# Replacements in a minibinder against a bacterial PIN domain

The target is a bacterial PIN domain-containing protein.

Target sequence: MKAFFDSSGLAKRYIEEPGSSRVQEILEEATSLGLSAICIPEIVSALCRRKREGSISHQQYQEAKASLLNEAADSFVVNLTQEILLGTIALLEKSILRAMDAIPIACAMEWNADLFVSSDEKQLLAAKKAGLKITQV

Starting minibinder: VEERVRELYRRWRQTDDRREKVRLLGEVVALESAVMVAAFRAERAAGGRDPELRRRAARARRGYKRANRLFWHALARLTAN

Predicted complex (target, then binder):
Amino acid sequence: MKAFFDSSGLAKRYIEEPGSSRVQEILEEATSLGLSAICIPEIVSALCRRKREGSISHQQYQEAKASLLNEAADSFVVNLTQEILLGTIALLEKSILRAMDAIPIACAMEWNADLFVSSDEKQLLAAKKAGLKITQV
Amino acid sequence: VEERVRELYRRWRQTDDRREKVRLLGEVVALESAVMVAAFRAERAAGGRDPELRRRAARARRGYKRANRLFWHALARLTAN
Repeated sequence: MKAFFDSSGLAKRYIEEPGSSRVQEILEEATSLGLSAICIPEIVSALCRRKREGSISHQQYQEAKASLLNEAADSFVVNLTQEILLGTIALLEKSILRAMDAIPIACAMEWNADLFVSSDEKQLLAAKKAGLKITQV
Repeated sequence: VEERVRELYRRWRQTDDRREKVRLLGEVVALESAVMVAAFRAERAAGGRDPELRRRAARARRGYKRANRLFWHALARLTAN
């Protein structure tokens, strides 16, 4: 099963919060992991914020970042191609979404994902409307 | 595309500059991603029953996975302070 993760879902692999166990279960069932290229900087941004807030130490930040980059090395990281840009525009015309929420859906469709994983209910409804199987974490 | 990829890998092997390695591998990933997407699209358009298109898609997938692994490992080394 090809699982595509939005950053809001995949971040739970590196930041303990409600849904982290569900994310791990899905990753264990998946044969391939897909991400948008924007997923990596979005998760690093979230890690940086938690470090600034004191929620994680610098050492914890470094470990999480290393884990994230190693995960990306074993994943399909979908780039922002012309086809993705066109698909993103089409999604924005059909659903009320932010551009950063539409891009992962377009990437998942181009990659032909079996499952789209997110914690954002509005994004999930748009992904389902676009024909993707969804699960919320 | 194959000739360009081979040239990029040759240059990648020849440089010791971490930033240059990441740049070269990034170009390889971009090319291999395009090949993989096109191969998957062709296979899907044929209904998934054309053995040659399936083999092309499999080769493209392997080429992409190799390039992607090398790129992210190189990036991790470049950004490890």

Every structure and binding outcome here comes from computation rather than experiment.

## The binder's third helix

With A76L in place, the binder is predicted to roughly match the starting design, which remains the running best. Binder A76, on helix 3, rests against target L69, and leucine extends that contact to target A66. Elsewhere, binder R61 loses its hydrogen bond to target S32. The added nonpolar contact brings no net gain.

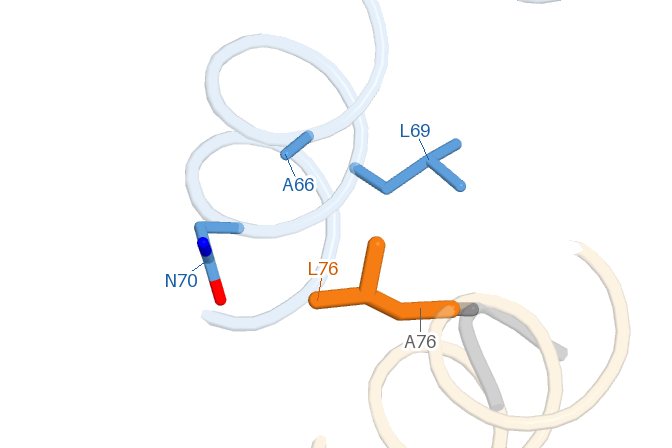
A76L beside target A66, L69 and N70, with the old side chain in gray, the new one in orange and the target's residues in blue. Here and below, any dashes link polar atoms that lie close in one sampled model; some don't hold up in repeat predictions, and the text doesn't count them.

The candidate containing R61A/N68L is predicted to bind far more loosely and is set aside. In the running best, binder R61 lies against target F76 and hydrogen-bonds to S32, though it sits near the like charge of target K2. Binder N68 hydrogen-bonds to the backbone of target A72 and S75. The candidate cannot be placed reliably on the target. Leucine's inability to make those backbone bonds is a plausible cause, but R61A may contribute.

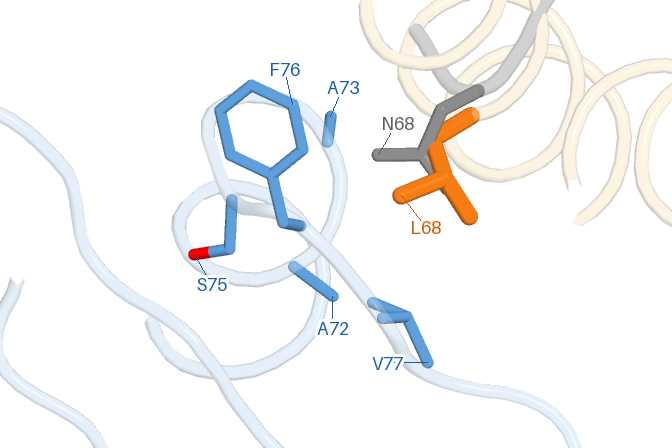
N68L laid onto the earlier design's pose, near target A72, A73, S75, F76 and V77.

For R69I, the model expects binding to fall, so arginine stays. Binder R69 only grazes target A73 and D74, yet isoleucine leaves the binding mode uncertain. A positive charge near the acidic D74 may matter more than this light contact suggests.

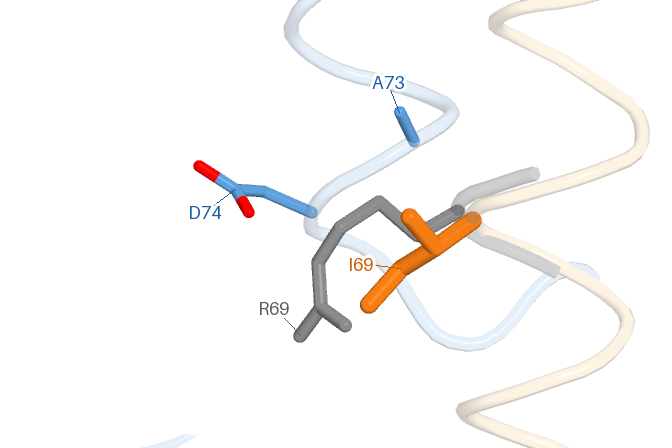
R69I next to target A73 and D74.

Following A38E/W72F, the binder is expected to bind more tightly, and it becomes the running best. Binder F72 fills the same nonpolar patch as tryptophan, formed by target I40, L69, A72, A73 and V77. Binder N68 gains a hydrogen bond to the backbone of target A73, while binder H73 loses contact with that residue. The smaller ring may let the helix settle better. Binder position 38, on helix 2, has no lasting target contact before or after, although its share cannot be separated.

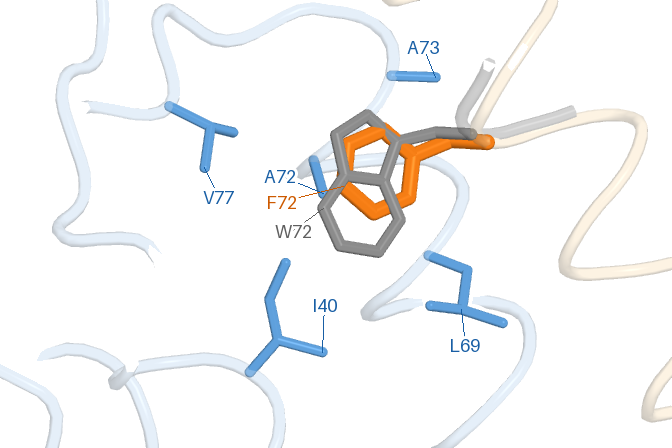
W72F among target I40, L69, A72, A73 and V77.

## The second helix and the binder's C-terminal end

What R41K produces is tighter predicted binding, and it is carried forward. In the running best, binder R41 on helix 2 leans on target E83 and forms salt bridges with E83 and E110. Lysine keeps the positive charge but only brushes these glutamates. The contacts do not explain the gain.

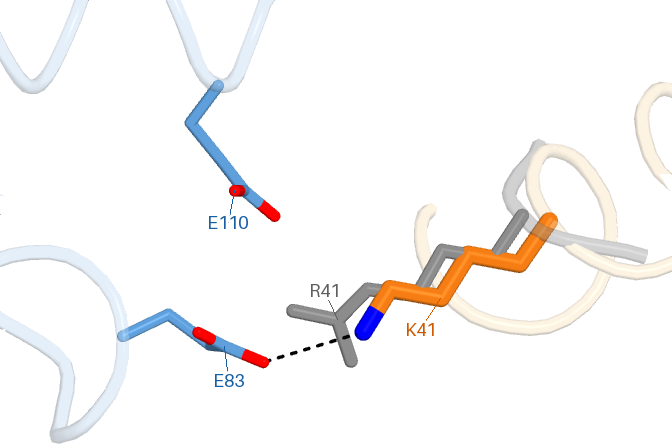
R41K facing target E83 and E110.

Upon R44G/T79I, the complex is predicted to form less readily, and the pair is dropped. Glycine removes binder R44's faint contact with target N112 and may also destabilize helix 2. The backbone hydrogen bond from binder T79 to target K65 gives way to glancing contacts with target K65 and L69, and binder N81 loses its backbone bond to target Q62. A loosened C-terminal end could account for the decline, but neither replacement is tested alone.

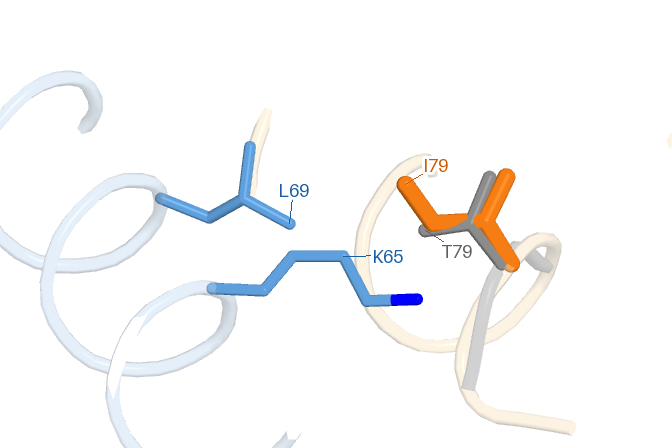
T79I near target K65 and L69.

With K65A/A76S in place, the modelled binder appears about level with the running best, which stays unchanged. Binder K65 lies against target F76, whereas alanine merely skims target A73. Serine at binder position 76 weakens the contact with target L69. Neither original contact seems essential in this setting.

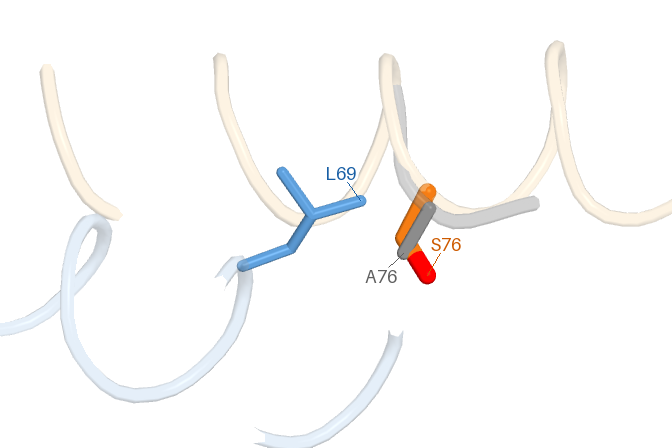
A76S beside target L69.

The sequence containing D16T/D50E/A76K/T79V is predicted to bind more tightly and takes over as the running best. Binder K76 keeps the contact with target L69, reaches A66 and hydrogen-bonds to N70. Lysine suits such a mixed surface, with a hydrocarbon stem for the nonpolar residues and an amine for the asparagine. Binder V79 retains the backbone bond to target K65, so that bond does not need threonine's hydroxyl. Binder loop positions 16 and 50 make no stable target contact. A76K offers the most visible explanation, but it is not isolated.

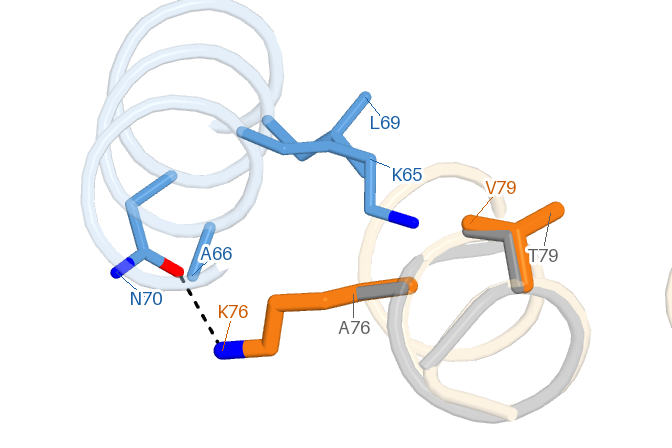
A76K and T79V along target K65, A66, L69 and N70.

## The target strand and the neighboring nonpolar patch

For M36W/K65Y/N68L/V79E, the model expects binding to fall sharply, and none of the replacements is kept. No dependable complex emerges. Binder M36 and K65 both touch target F76 in the running best, so large rings at these positions might crowd it. Leucine again removes binder N68's capacity to bond with the target backbone, and V79E adds a charge near target K65. Any of these could contribute.

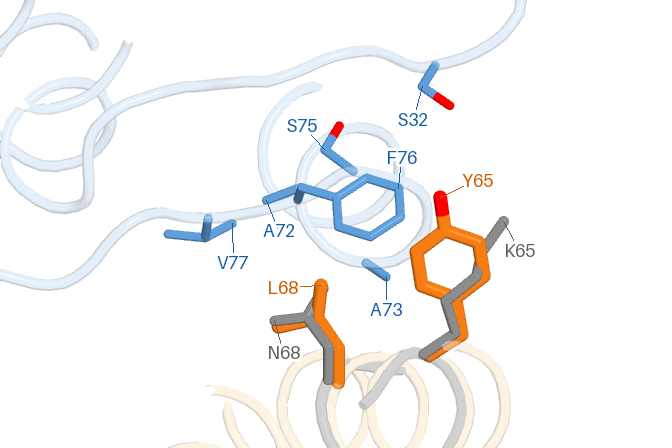
N68L and K65Y laid onto the earlier design's pose, with target S32, A72, A73, S75, F76 and V77.

Following R61A/Y64Q, the binder is expected to bind much less tightly, and the running best stands. Binder A61 still touches target F76. Binder Q64 preserves tyrosine's hydrogen bond to the backbone of target V77 but loses its packing against F76, and binder N68 loses its bond to target A73. New contacts from binder V37 and K41 to target E83, and from binder F40 to target W111, do not compensate. The hydrogen bond at position 64 seems insufficient without the ring.

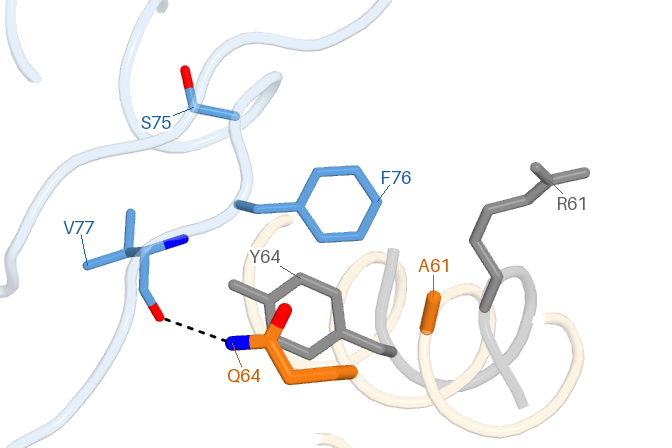
Y64Q and R61A beside target S75, F76 and V77.

R44S/Y64Q produces far weaker predicted binding and is also discarded. This time binder Q64 lacks the bond to target V77 and hardly reaches F76, while binder R61 and K65 both lose their hold on F76. Serine at binder position 44 gives up a marginal contact with target N112. Y64Q is common to this candidate and the previous one, which suggests that tyrosine supports the packing around target F76.

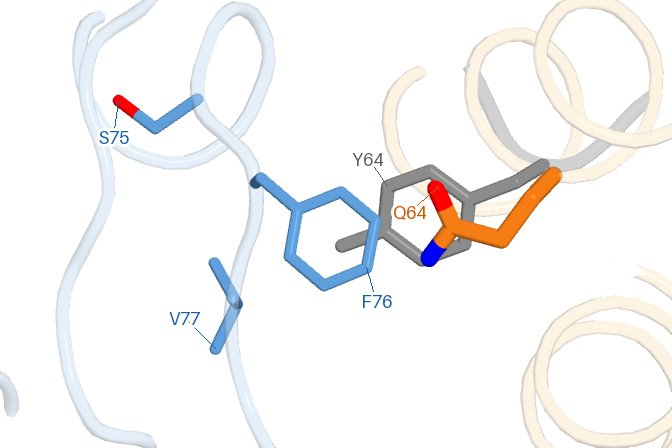
Y64Q near target S75, F76 and V77.

Upon F72L, the complex is predicted to form far less readily, so phenylalanine stays. Binder F72 spans target I40, L69, A72, A73 and V77, and with leucine no trustworthy placement is found. Because this replacement comes alone, it shows that being nonpolar is not enough here. The patch probably needs the breadth of an aromatic ring.

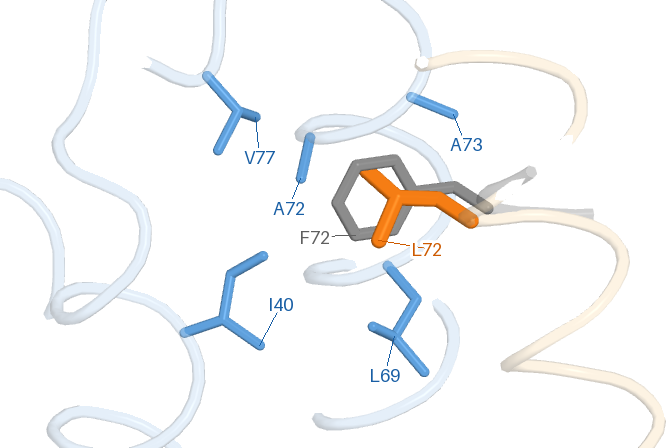
F72L among target I40, L69, A72, A73 and V77.

With Y64L/F72Y/K76L/V79E in place, the binder is predicted to fall well short of the running best and is not kept. Binder L64 touches target F76 but loses the bond to V77. Binder Y72 covers the same patch as phenylalanine, bringing a hydroxyl to nonpolar surroundings. Binder L76 touches target A66, L69 and N70 without lysine's hydrogen bond, and binder N68 loses its bond to target A73.

In exchange, binder E79 forms a salt bridge with target K65, binder S33 bonds to target N79, and binder V37 meets target T81 and E83. These peripheral additions apparently cannot offset the changes at the center.

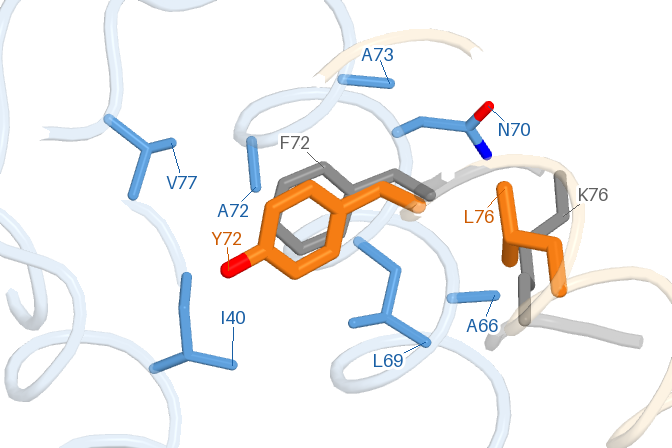
F72Y and K76L with target I40, A66, L69, N70, A72, A73 and V77.

The candidate containing Y64W/F72V is predicted to bind much more loosely and is dropped. Its position on the target is unresolved. Tryptophan at binder position 64 is bulkier than tyrosine and lacks the hydroxyl suited to bonding with target V77. Valine at binder position 72 offers the nonpolar patch even less than leucine does, which may be enough to explain the loss.

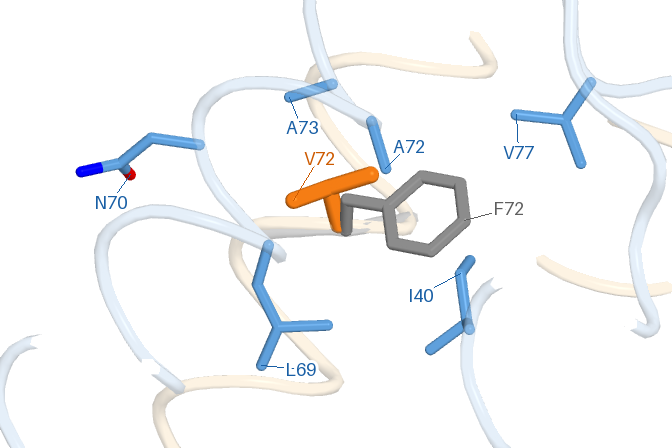
F72V laid onto the earlier design's pose, among target I40, L69, N70, A72, A73 and V77.

## The flanks and center of the interface

For V37T/F40E, the model expects binding to rise, and this candidate becomes the running best. Both positions lie on binder helix 2. T37, like valine, only grazes target E110, and position 40 has no persistent target contact as either residue. The contacts do not account for the gain, though a more polar surface may suit this largely unengaged part of the helix.

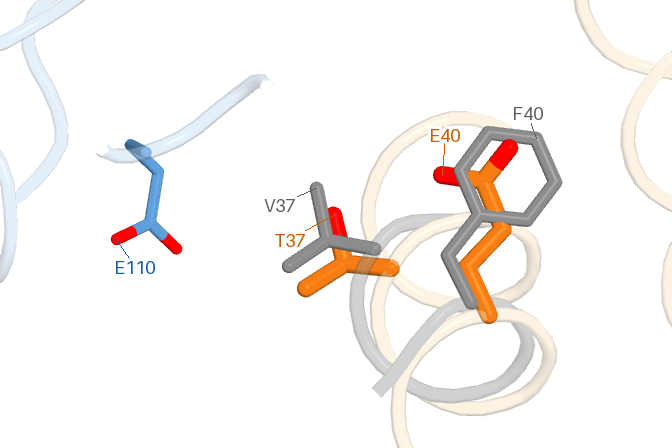
V37T and F40E shown with target E110.

Following Y64F/N81T, the binder is expected to bind less tightly, so both original residues stay. Binder F64 retains the packing against target F76 but, without a hydroxyl, loses the bond to the V77 backbone. At the binder's tail, T81 loses the backbone bond that asparagine makes with target Q62. Either missing bond could be responsible.

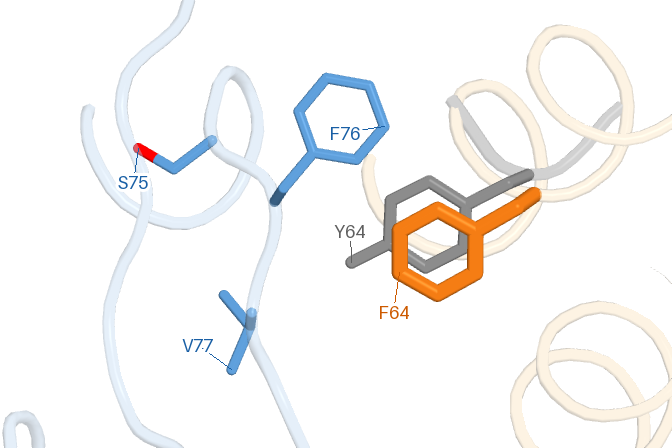
Y64F beside target S75, F76 and V77.

What R44M/F72W/L75Y/K76E produces is much weaker predicted binding, and the running best holds. Binder M44 and Y75 make firmer contact with target N112 and L69, respectively. However, binder W72 misses target V77, and binder E76 keeps target L69 while losing A66 and the bond to N70. The backbone bond from binder V79 to target K65 also disappears. The candidate undoes replacements from earlier gains, consistent with a preference for F72 and K76 in the binder, though it isolates neither.

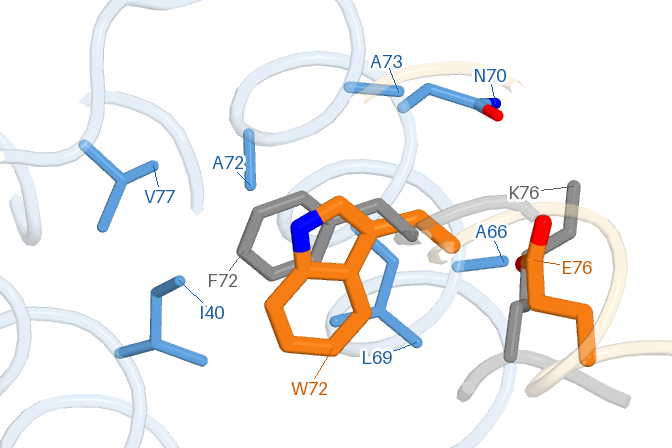
F72W and K76E with target I40, A66, L69, N70, A72, A73 and V77.

Upon N68R/R69P, the complex is predicted to form much less readily, and the pair is rejected. In the running best, binder N68 bonds to the backbone of target A72, A73 and S75, and binder R69 now forms a salt bridge with target D74. The candidate has no convincing bound arrangement. Arginine is probably too long to reproduce asparagine's bonds, while proline removes the salt bridge and is likely to distort helix 3.

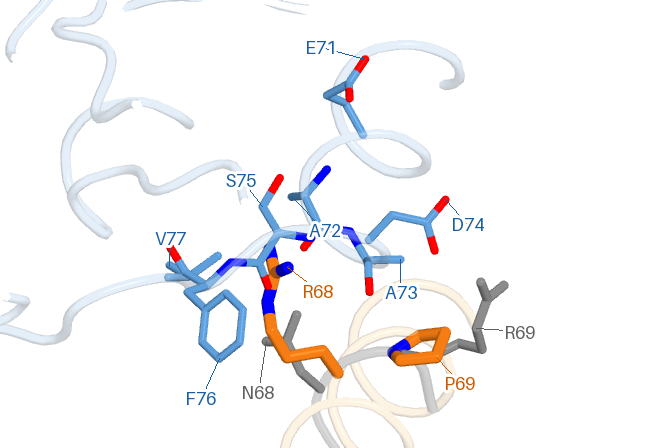
N68R and R69P laid onto the earlier design's pose, along target E71 through V77.

## What this target wants from a binder

The overall best design carries D16T/V37T/A38E/F40E/R41K/D50E/W72F/A76K/T79V. It is predicted to bind far better than the starting design, and its interface is modelled with confidence.

Final sequence: VEERVRELYRRWRQTTDRREKVRLLGEVVALESAVMTEAEKAERAAGGREPELRRRAARARRGYKRANRLFFHALKRLVAN

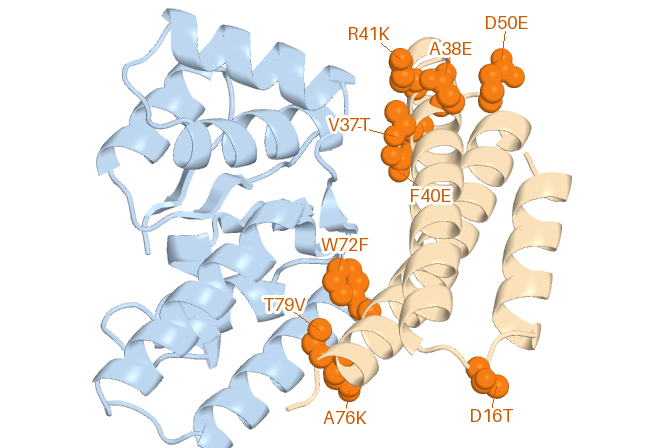
The whole final complex, with the target in pale blue, the binder in pale orange and the side chains that differ from the start as orange spheres.

The predictions favor an interface carried by binder helix 3, centered on positions 64, 68 and 72. Phenylalanine does best at 72, covering target I40, L69, A72, A73 and V77. Tyrosine at 64 supplies both a ring for target F76 and a hydroxyl for the V77 backbone, with binder M36, R61 and K65 completing the packing around F76. At 68, asparagine's short amide bonds to the target backbone.

Around that center, the predictions favor arginine at binder position 69, opposite target D74, and more tentatively lysine at 76, reaching target N70. They also favor a tail that keeps its backbone bonds, from binder V79 to target K65 and from binder N81 to target Q62. On binder helix 2, they prefer lysine to arginine at 41 and the polar pair T37 and E40, for reasons the contacts leave open.

The changes to avoid, by these predictions, are aliphatic side chains at binder position 72, the loss of Y64 or N68, and isoleucine or proline at 69. Of these, only F72L and R69I are tested alone. Extra contacts at the edges do not rescue any candidate that disturbs the center.